The target is an AraC family transcriptional regulator from Gammaproteobacteria.

Target sequence: MLYIPQKWVSESLQARGMGDISVVQAAFQSTLTDDHNLIRAIAQAFDALHNSEGRLARDESLDRLLAHLMPHVALKPAEELTDSLVRMNRVRDYLYEHLSRNPGLDELANISGIDRFRLSRQFKAAFGQSPHAYLIRLRLRTARQLLASGFSPSLVASRTGFADQSHLGRWFKRAYRMSPAIFQSHCSNVLY

Starting minibinder sequence: SFPFKNAFGKSPEGQELLLDFLDRVIRTLPPGQVAQNAFQAVNEVDPDADVLQQIIDRLKARYAEEPDESLKAFIDTFEDRLEIEQ

Structure prediction before any mutation:
Amino acid sequence: MLYIPQKWVSESLQARGMGDISVVQAAFQSTLTDDHNLIRAIAQAFDALHNSEGRLARDESLDRLLAHLMPHVALKPAEELTDSLVRMNRVRDYLYEHLSRNPGLDELANISGIDRFRLSRQFKAAFGQSPHAYLIRLRLRTARQLLASGFSPSLVASRTGFADQSHLGRWFKRAYRMSPAIFQSHCSNVLY
Amino acid sequence: SFPFKNAFGKSPEGQELLLDFLDRVIRTLPPGQVAQNAFQAVNEVDPDADVLQQIIDRLKARYAEEPDESLKAFIDTFEDRLEIEQ
Repeated sequence: MLYIPQKWVSESLQARGMGDISVVQAAFQSTLTDDHNLIRAIAQAFDALHNSEGRLARDESLDRLLAHLMPHVALKPAEELTDSLVRMNRVRDYLYEHLSRNPGLDELANISGIDRFRLSRQFKAAFGQSPHAYLIRLRLRTARQLLASGFSPSLVASRTGFADQSHLGRWFKRAYRMSPAIFQSHCSNVLY
Repeated sequence: SFPFKNAFGKSPEGQELLLDFLDRVIRTLPPGQVAQNAFQAVNEVDPDADVLQQIIDRLKARYAEEPDESLKAFIDTFEDRLEIEQ
């Protein structure tokens, strides 16, 4: 989210006669000193990666880009982020330990110690997927391992928490592009 | 938001710039701030699996020099994220 300092609002209002680009630039001011300078540095670095001016010219262009980026680097303490990741790792471990269950968001929120809205957001930020999507992928990975070990698809479904063999089959085919039975028939060298 | 996506992108050249940027962050910032920037950059760029593995390796090297809870949490999270996507 962009933060616009009060001083910059005052300056933008003065420029706002018909200076529409000034309003856009003011919206970026809280995180950038000059958006045009950073954009120019990015373009110059990209050109340096594609031209034949040599390693020294490329290194100098990259150093200039990094110098313009460093003021935007996060300098705040990482305690909030570390706390979030520790809580999300606790939820992940809980999902793994209770793979065959169907915990609701309230149960996971209790495990994490935060409300379910923050849980959903923070879990997706940590693992790239919602808790439910993550649980399904955990189940599928475990199912693949059990199928490769020779367990029947129906037993695999119940052990991994799918409702039945058909439920496992639909998700498994979506993820691995073949049915559990076909996957199992090819096991011995499929994971080579 | 931070301009990682605008600066780096998913092209081979953009991911090379991302790694170079993170090398400099690792050399100049405290471990917690290294972890913070790595987390933000990965989430904005969504790098390829081999690039993510290279980022993890760099964070592990920094962790070996100076153990830190935020770096450990980051490394654990990113390794799991990479593993589950297979």

All structures and binding effects described here come from computation rather than experiment.

What does L29E do to the starting design, our first reference? It makes a poorer predicted binder. The binder's Leu29 sits in a loop and has no consistent contact with the target, and with glutamate there the complex cannot be modelled reliably. The contacts therefore offer no explanation, and leucine stays.

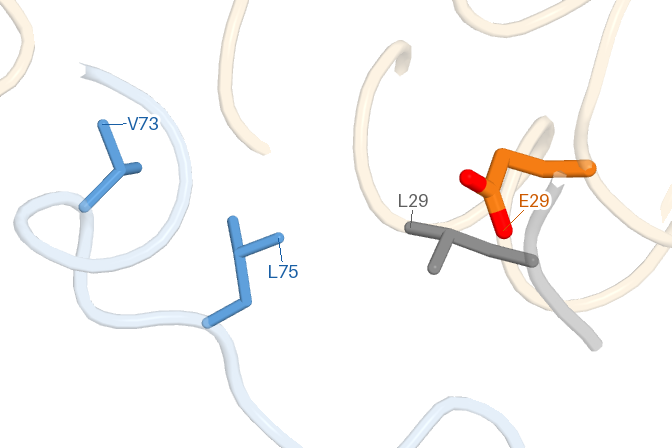
L29E is shown with the old side chain in gray, the new one in orange, and the target's Val73 and Leu75 in blue. Here and below, any dashes link polar atoms that lie close in one sampled model; some don't hold up in repeat predictions, and the text doesn't count them.

How does D80T, in the binder's fifth helix, fare? This variant is a far better predicted binder and becomes the reference. Asp80 forms a salt bridge with the target's Arg92, hydrogen bonds to its Tyr134 and rests against its Phe127. Threonine hydrogen bonds to Arg92 and lies against both that residue and Phe127. Next door, the binder's Arg81 gains hydrogen bonds to the target backbone at Ala125 and Ala126. A plausible reading is that this partly aromatic patch prefers an uncharged neighbor, even at the price of a salt bridge.

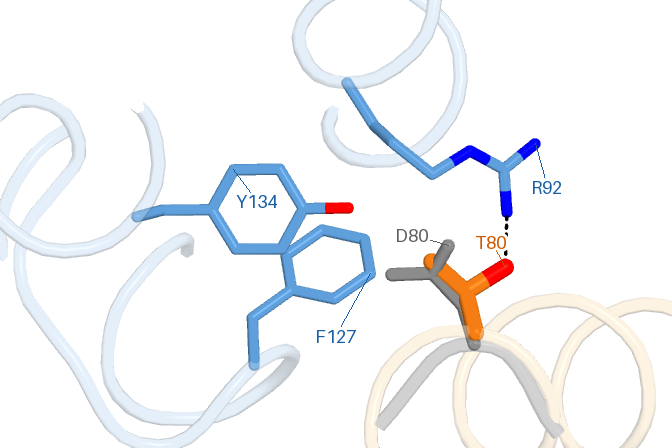
D80T is shown with the target's Arg92, Phe127 and Tyr134.

What about T77S, one turn back along the same helix? The result is a far poorer predicted binder. Thr77 nestles among the target's Leu85, Ala126 and Phe127 while hydrogen bonding to its Asn89. Serine makes only a hydrogen bond to the backbone of Ala126, and the binder shifts on the target. The two side chains differ by a methyl group, which probably fills a small hydrophobic hollow and helps orient the hydroxyl.

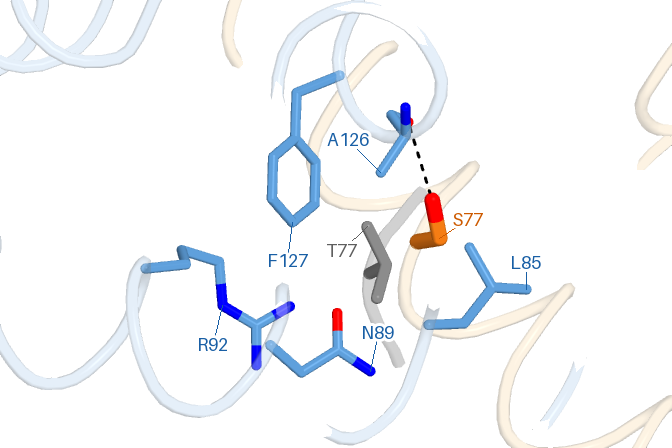
T77S appears among the target's Leu85, Asn89, Ala126 and Phe127.

What happens with N37I in the third helix? We get a better predicted binder, and the mutation joins D80T in the reference. Asn37 touches the target's Val73, whereas isoleucine meets its Met70, a natural partner for a nonpolar side chain. The binder also repositions, bringing its Pro3 against the target's His72 and Val73, and its Phe4 against the target's Leu69. The gain may come from this new seating as well as from the isoleucine itself.

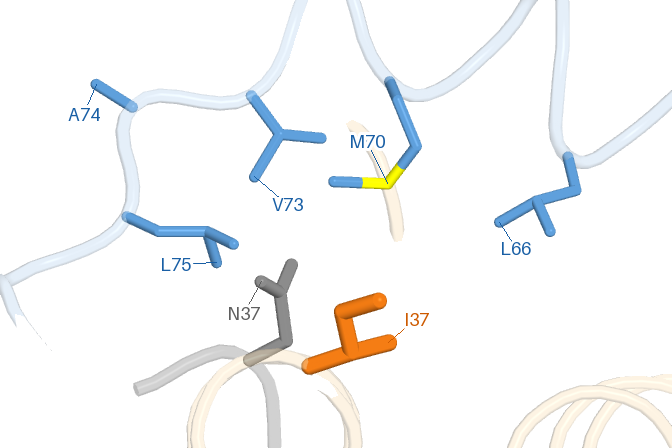
N37I is shown near the target's Met70, Val73 and Leu75.

How does F21M/F39Y compare? It is a much poorer predicted binder. In the second helix, Phe21 spans the target's Leu65, Leu66 and Leu69, while methionine reaches only Leu66. In the third, Phe39 contacts the target's Leu81, Leu85, Ala125 and Ala126, while tyrosine keeps only the leucines. Both mutations thin out hydrophobic contact, a likely cause of the drop, but their separate shares are unknown.

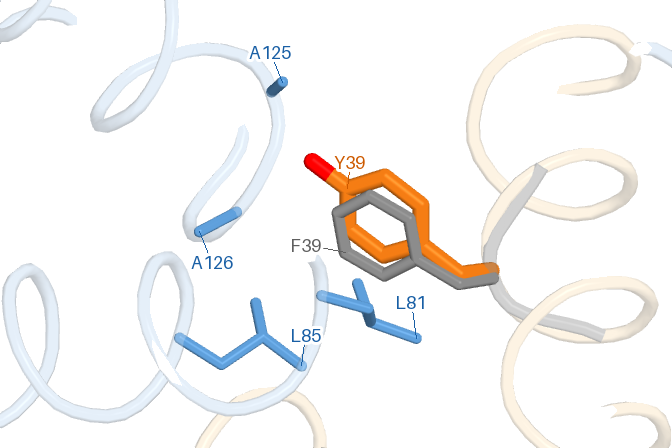
F39Y is shown with the target's Leu81, Leu85, Ala125 and Ala126.

Where does E16W, in the second helix, leave the design? Predicted binding is about the same, so the reference stands. Glu16 leans on the target's Leu49, and tryptophan merely grazes it. A large hydrophobic ring seems to add little when it finds so little surface to cover.

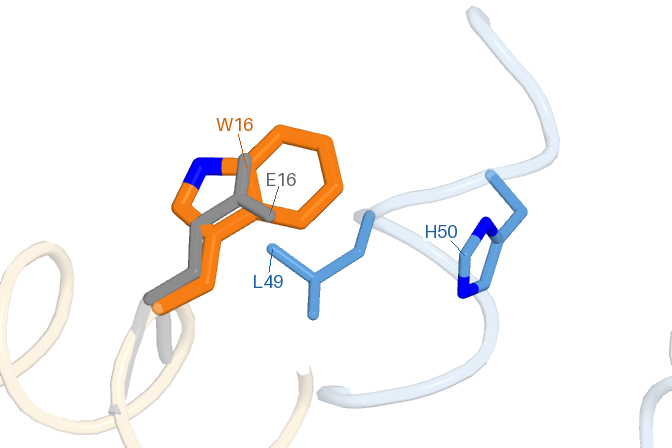
E16W appears beside the target's Leu49 and His50.

What is the effect of T80Y? The variant is a comparable predicted binder, and threonine stays. In the current reference, Thr80 hydrogen bonds to the target's Arg92 and touches that residue, Phe127 and Tyr134. Tyrosine retains only the contact with Arg92, without the bond. Since such different neutral side chains do equally well, the earlier gain at this position may owe more to removing aspartate than to threonine's particular fit.

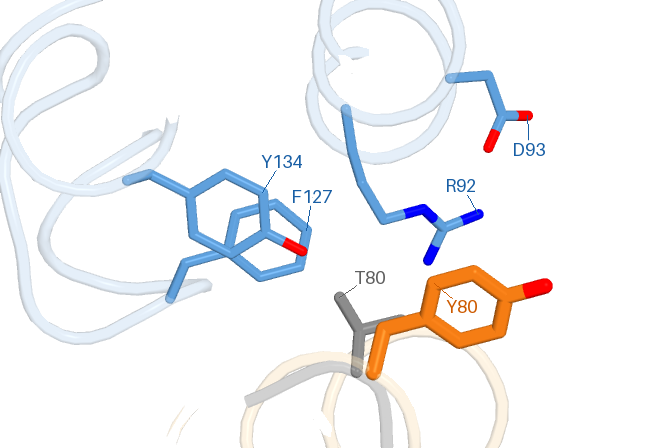
T80Y is shown with the target's Arg92, Asp93, Phe127 and Tyr134.

What comes of F39V/D76H? The pair yields a poorer predicted binder. Valine keeps Phe39's contact with the target's Leu81 but falls short of Leu85, Ala125 and Ala126. In the fifth helix, Asp76 has a hydrogen bond to the target's Asn89 and a salt bridge to its Arg92; histidine touches both residues but forms neither bond. The lost hydrophobic reach, the lost polar pairing or both could be responsible.

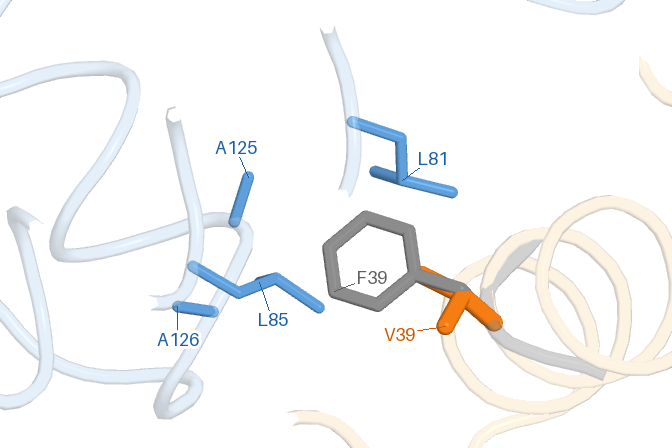
F39V appears with the target's Leu81, Leu85, Ala125 and Ala126.

How does the second helix respond to L17K? The design becomes a far poorer predicted binder. Leu17 sits against the target's Ala45 and Phe46, while lysine leaves them and contacts the target's Leu49 instead. Burying a charge against nonpolar residues is costly, which probably explains why lysine cannot take leucine's place.

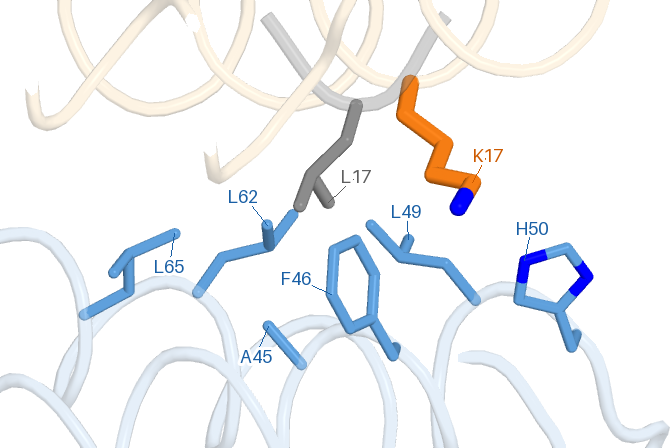
L17K is shown with the target's Ala45, Phe46 and Leu49.

And R81T, in the fifth helix? It is neither a better nor a poorer predicted binder, and is not kept. Arg81 hydrogen bonds to the backbone of the target's Ala125 and lies along its Phe127, whereas threonine only brushes Ala126 and Phe127. The arginine's interactions look useful but appear to be dispensable.

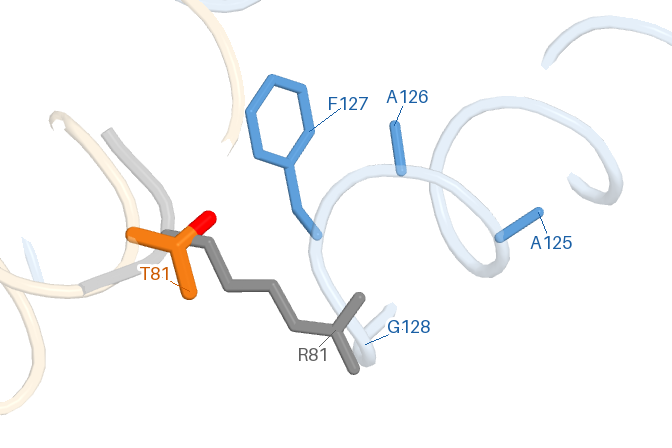
R81T appears beside the target's Ala125, Ala126, Phe127 and Gly128.

What does S11T/E85K do? It gives a better predicted binder, and both mutations enter the reference. In the binder's loop, neither Ser11 nor Thr11 holds a lasting contact with the target, and in the fifth helix both Glu85 and Lys85 only skim the target's Arg137. Elsewhere, the binder's Phe4 picks up the target's Met70, its Asp76 settles against the target's Asn89, and its Glu83 backbone hydrogen bonds to Arg137. The mutated residues' own contacts do not explain the gain, and neither can be credited alone.

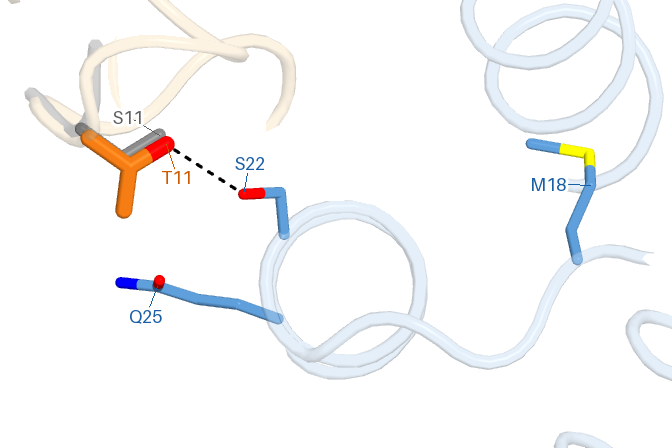
S11T is shown with the target's Met18, Ser22 and Gln25.

How does F4D, in the first helix, turn out? This is a far poorer predicted binder. Phe4 covers the target's Leu69, Met70 and Val73, but aspartate finds no stable partner. The binder shifts, and its Pro3 and Ala7 lose target contacts too. The ring seems to anchor this end of the binder on a greasy patch that offers a small charged group nothing.

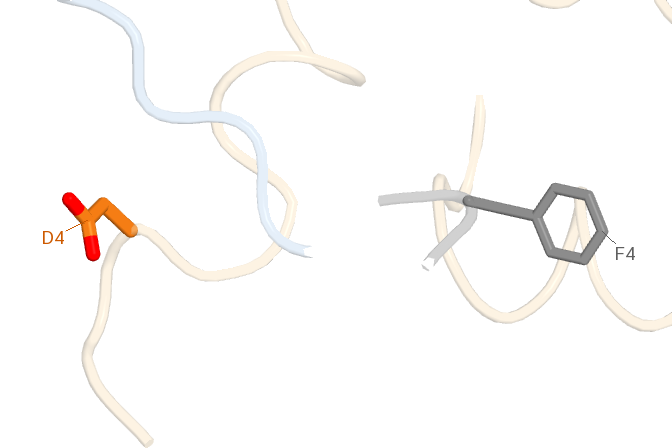
F4D is shown with the old binder laid onto the new pose, with no target residue near enough to be drawn.

What follows from D20S in the second helix? Predicted binding is essentially unchanged, and aspartate stays. Asp20 forms a salt bridge with the target's Arg58 and touches its Leu62. Serine gives up Arg58, keeps Leu62 and adds the target's Leu49, while the binder's Glu16 gains a hydrogen bond to the target's His50. Either the salt bridge is worth little or the new contacts make up for it.

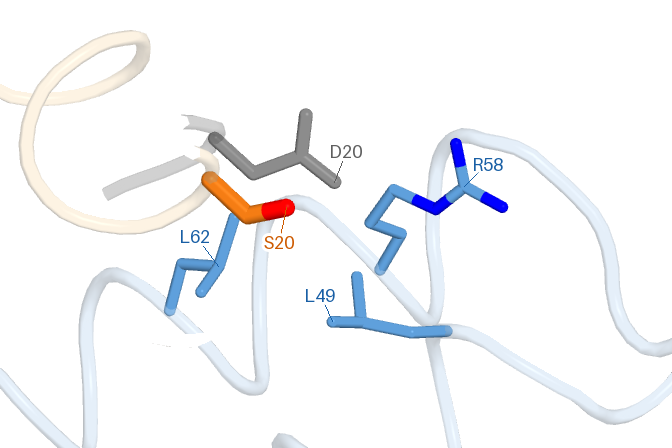
D20S appears with the target's Leu49, Arg58 and Leu62.

What about N6L/V25E? Together they make a poorer predicted binder. In the first helix, Asn6 has no regular partner, and leucine reaches the target's Leu32. In the second, Val25 has only glancing contact with the target's Leu66, and glutamate presses against it. Both positions gain contact, but a charge beside leucine may be a poor match, and the binder's Phe4 also loses the target's Met70. Neither mutation can be singled out.

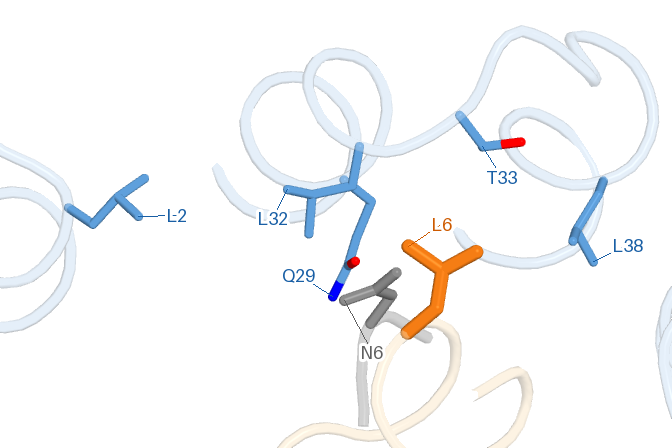
N6L is shown near the target's Gln29, Leu32 and Thr33.

How does E13A/R24V, with both mutations in the second helix, perform? The variant is a poorer predicted binder than the reference. Glu13 touches the target's His50, while alanine touches its Phe46 instead. Arg24 forms salt bridges with the target's Asp59 and Asp63 and contacts its Leu62; valine keeps only Leu62. Leaving that acidic patch without its positive partner is a plausible cause, although E13A may contribute.

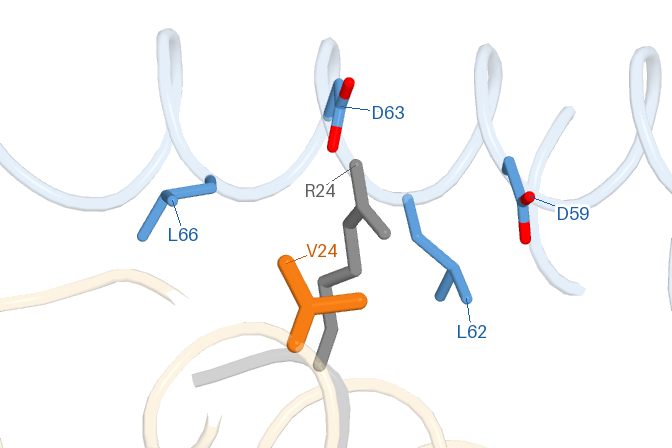
R24V appears with the target's Asp59, Leu62, Asp63 and Leu66.

What happens with E16N? It is about as good a predicted binder as the reference, which stays in place. Asparagine reduces Glu16's contact with the target's Leu49 to a light touch, much as tryptophan does. With acidic, aromatic and neutral polar residues faring alike, this position seems to ask little of its side chain.

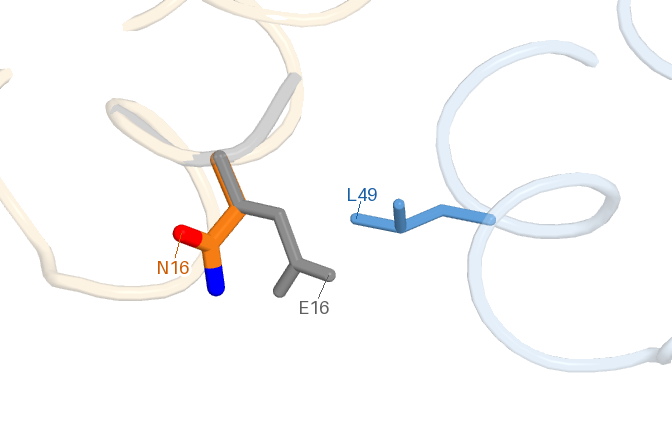
E16N is shown beside the target's Leu49.

How does R81K compare? Predicted binding again holds level, and arginine is retained. Arg81 hydrogen bonds to the target backbone at Ala125 and Ala126 and rests on Phe127. Lysine keeps the charge but makes only faint contact with the target from Ala125 to Gly128. Like R81T, this suggests that those hydrogen bonds contribute little overall.

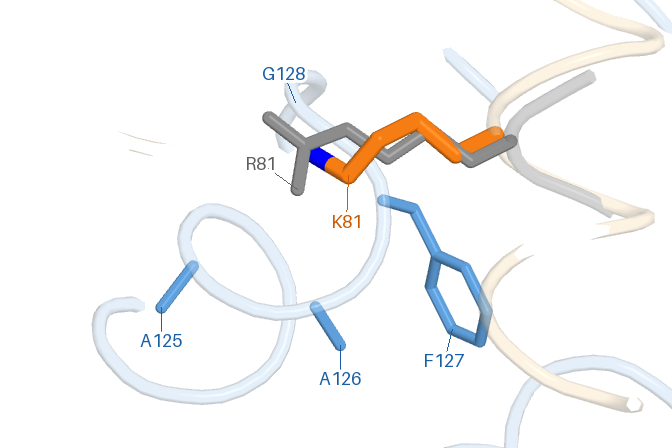
R81K appears with the target's Ala125, Ala126, Phe127 and Gly128.

The best design of the series carries S11T/N37I/D80T/E85K. It is a far better predicted binder than the start, and its interface is modelled with confidence.

Its sequence: SFPFKNAFGKTPEGQELLLDFLDRVIRTLPPGQVAQIAFQAVNEVDPDADVLQQIIDRLKARYAEEPDESLKAFIDTFETRLEIKQ

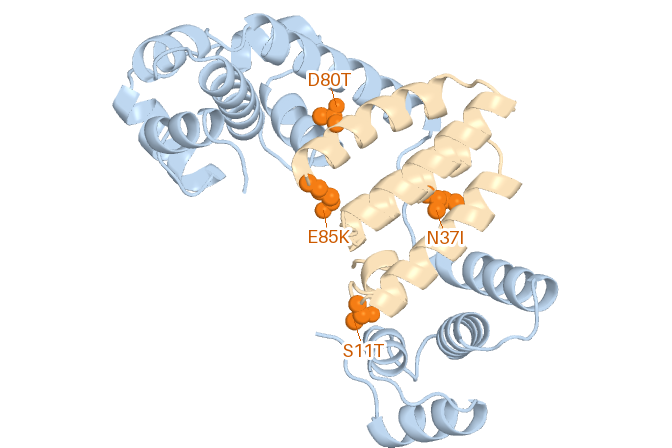
The whole final complex is shown with the target in pale blue, the binder in pale orange, and the side chains that differ from the start as orange spheres.

So what does this target want from a binder? The predictions favor nonpolar side chains on its hydrophobic helical surfaces: the binder's Phe4 against the target's Leu69, Met70 and Val73, its Leu17 against the target's Ala45 and Phe46, and its Ile37 against Met70. The binder's Phe21 and Phe39 also look worth keeping, though that evidence comes from paired mutations. Around the target's Phe127, the predictions favor threonine at binder position 77, supplying both a methyl and a hydroxyl, and an uncharged residue such as threonine or tyrosine at 80.

Charged pairs need judging case by case. Paired mutations tentatively support the binder's Arg24 facing the target's Asp59 and Asp63, and its Asp76 facing the target's Arg92, while binder positions 16, 20 and 81 tolerate the substitutions tried. The binder's Thr11 and Lys85 are favored together, for unclear reasons. For predicted binding, the changes to avoid are aspartate at binder positions 4 or 80, lysine at 17, glutamate at 29, and trimming Thr77 to serine.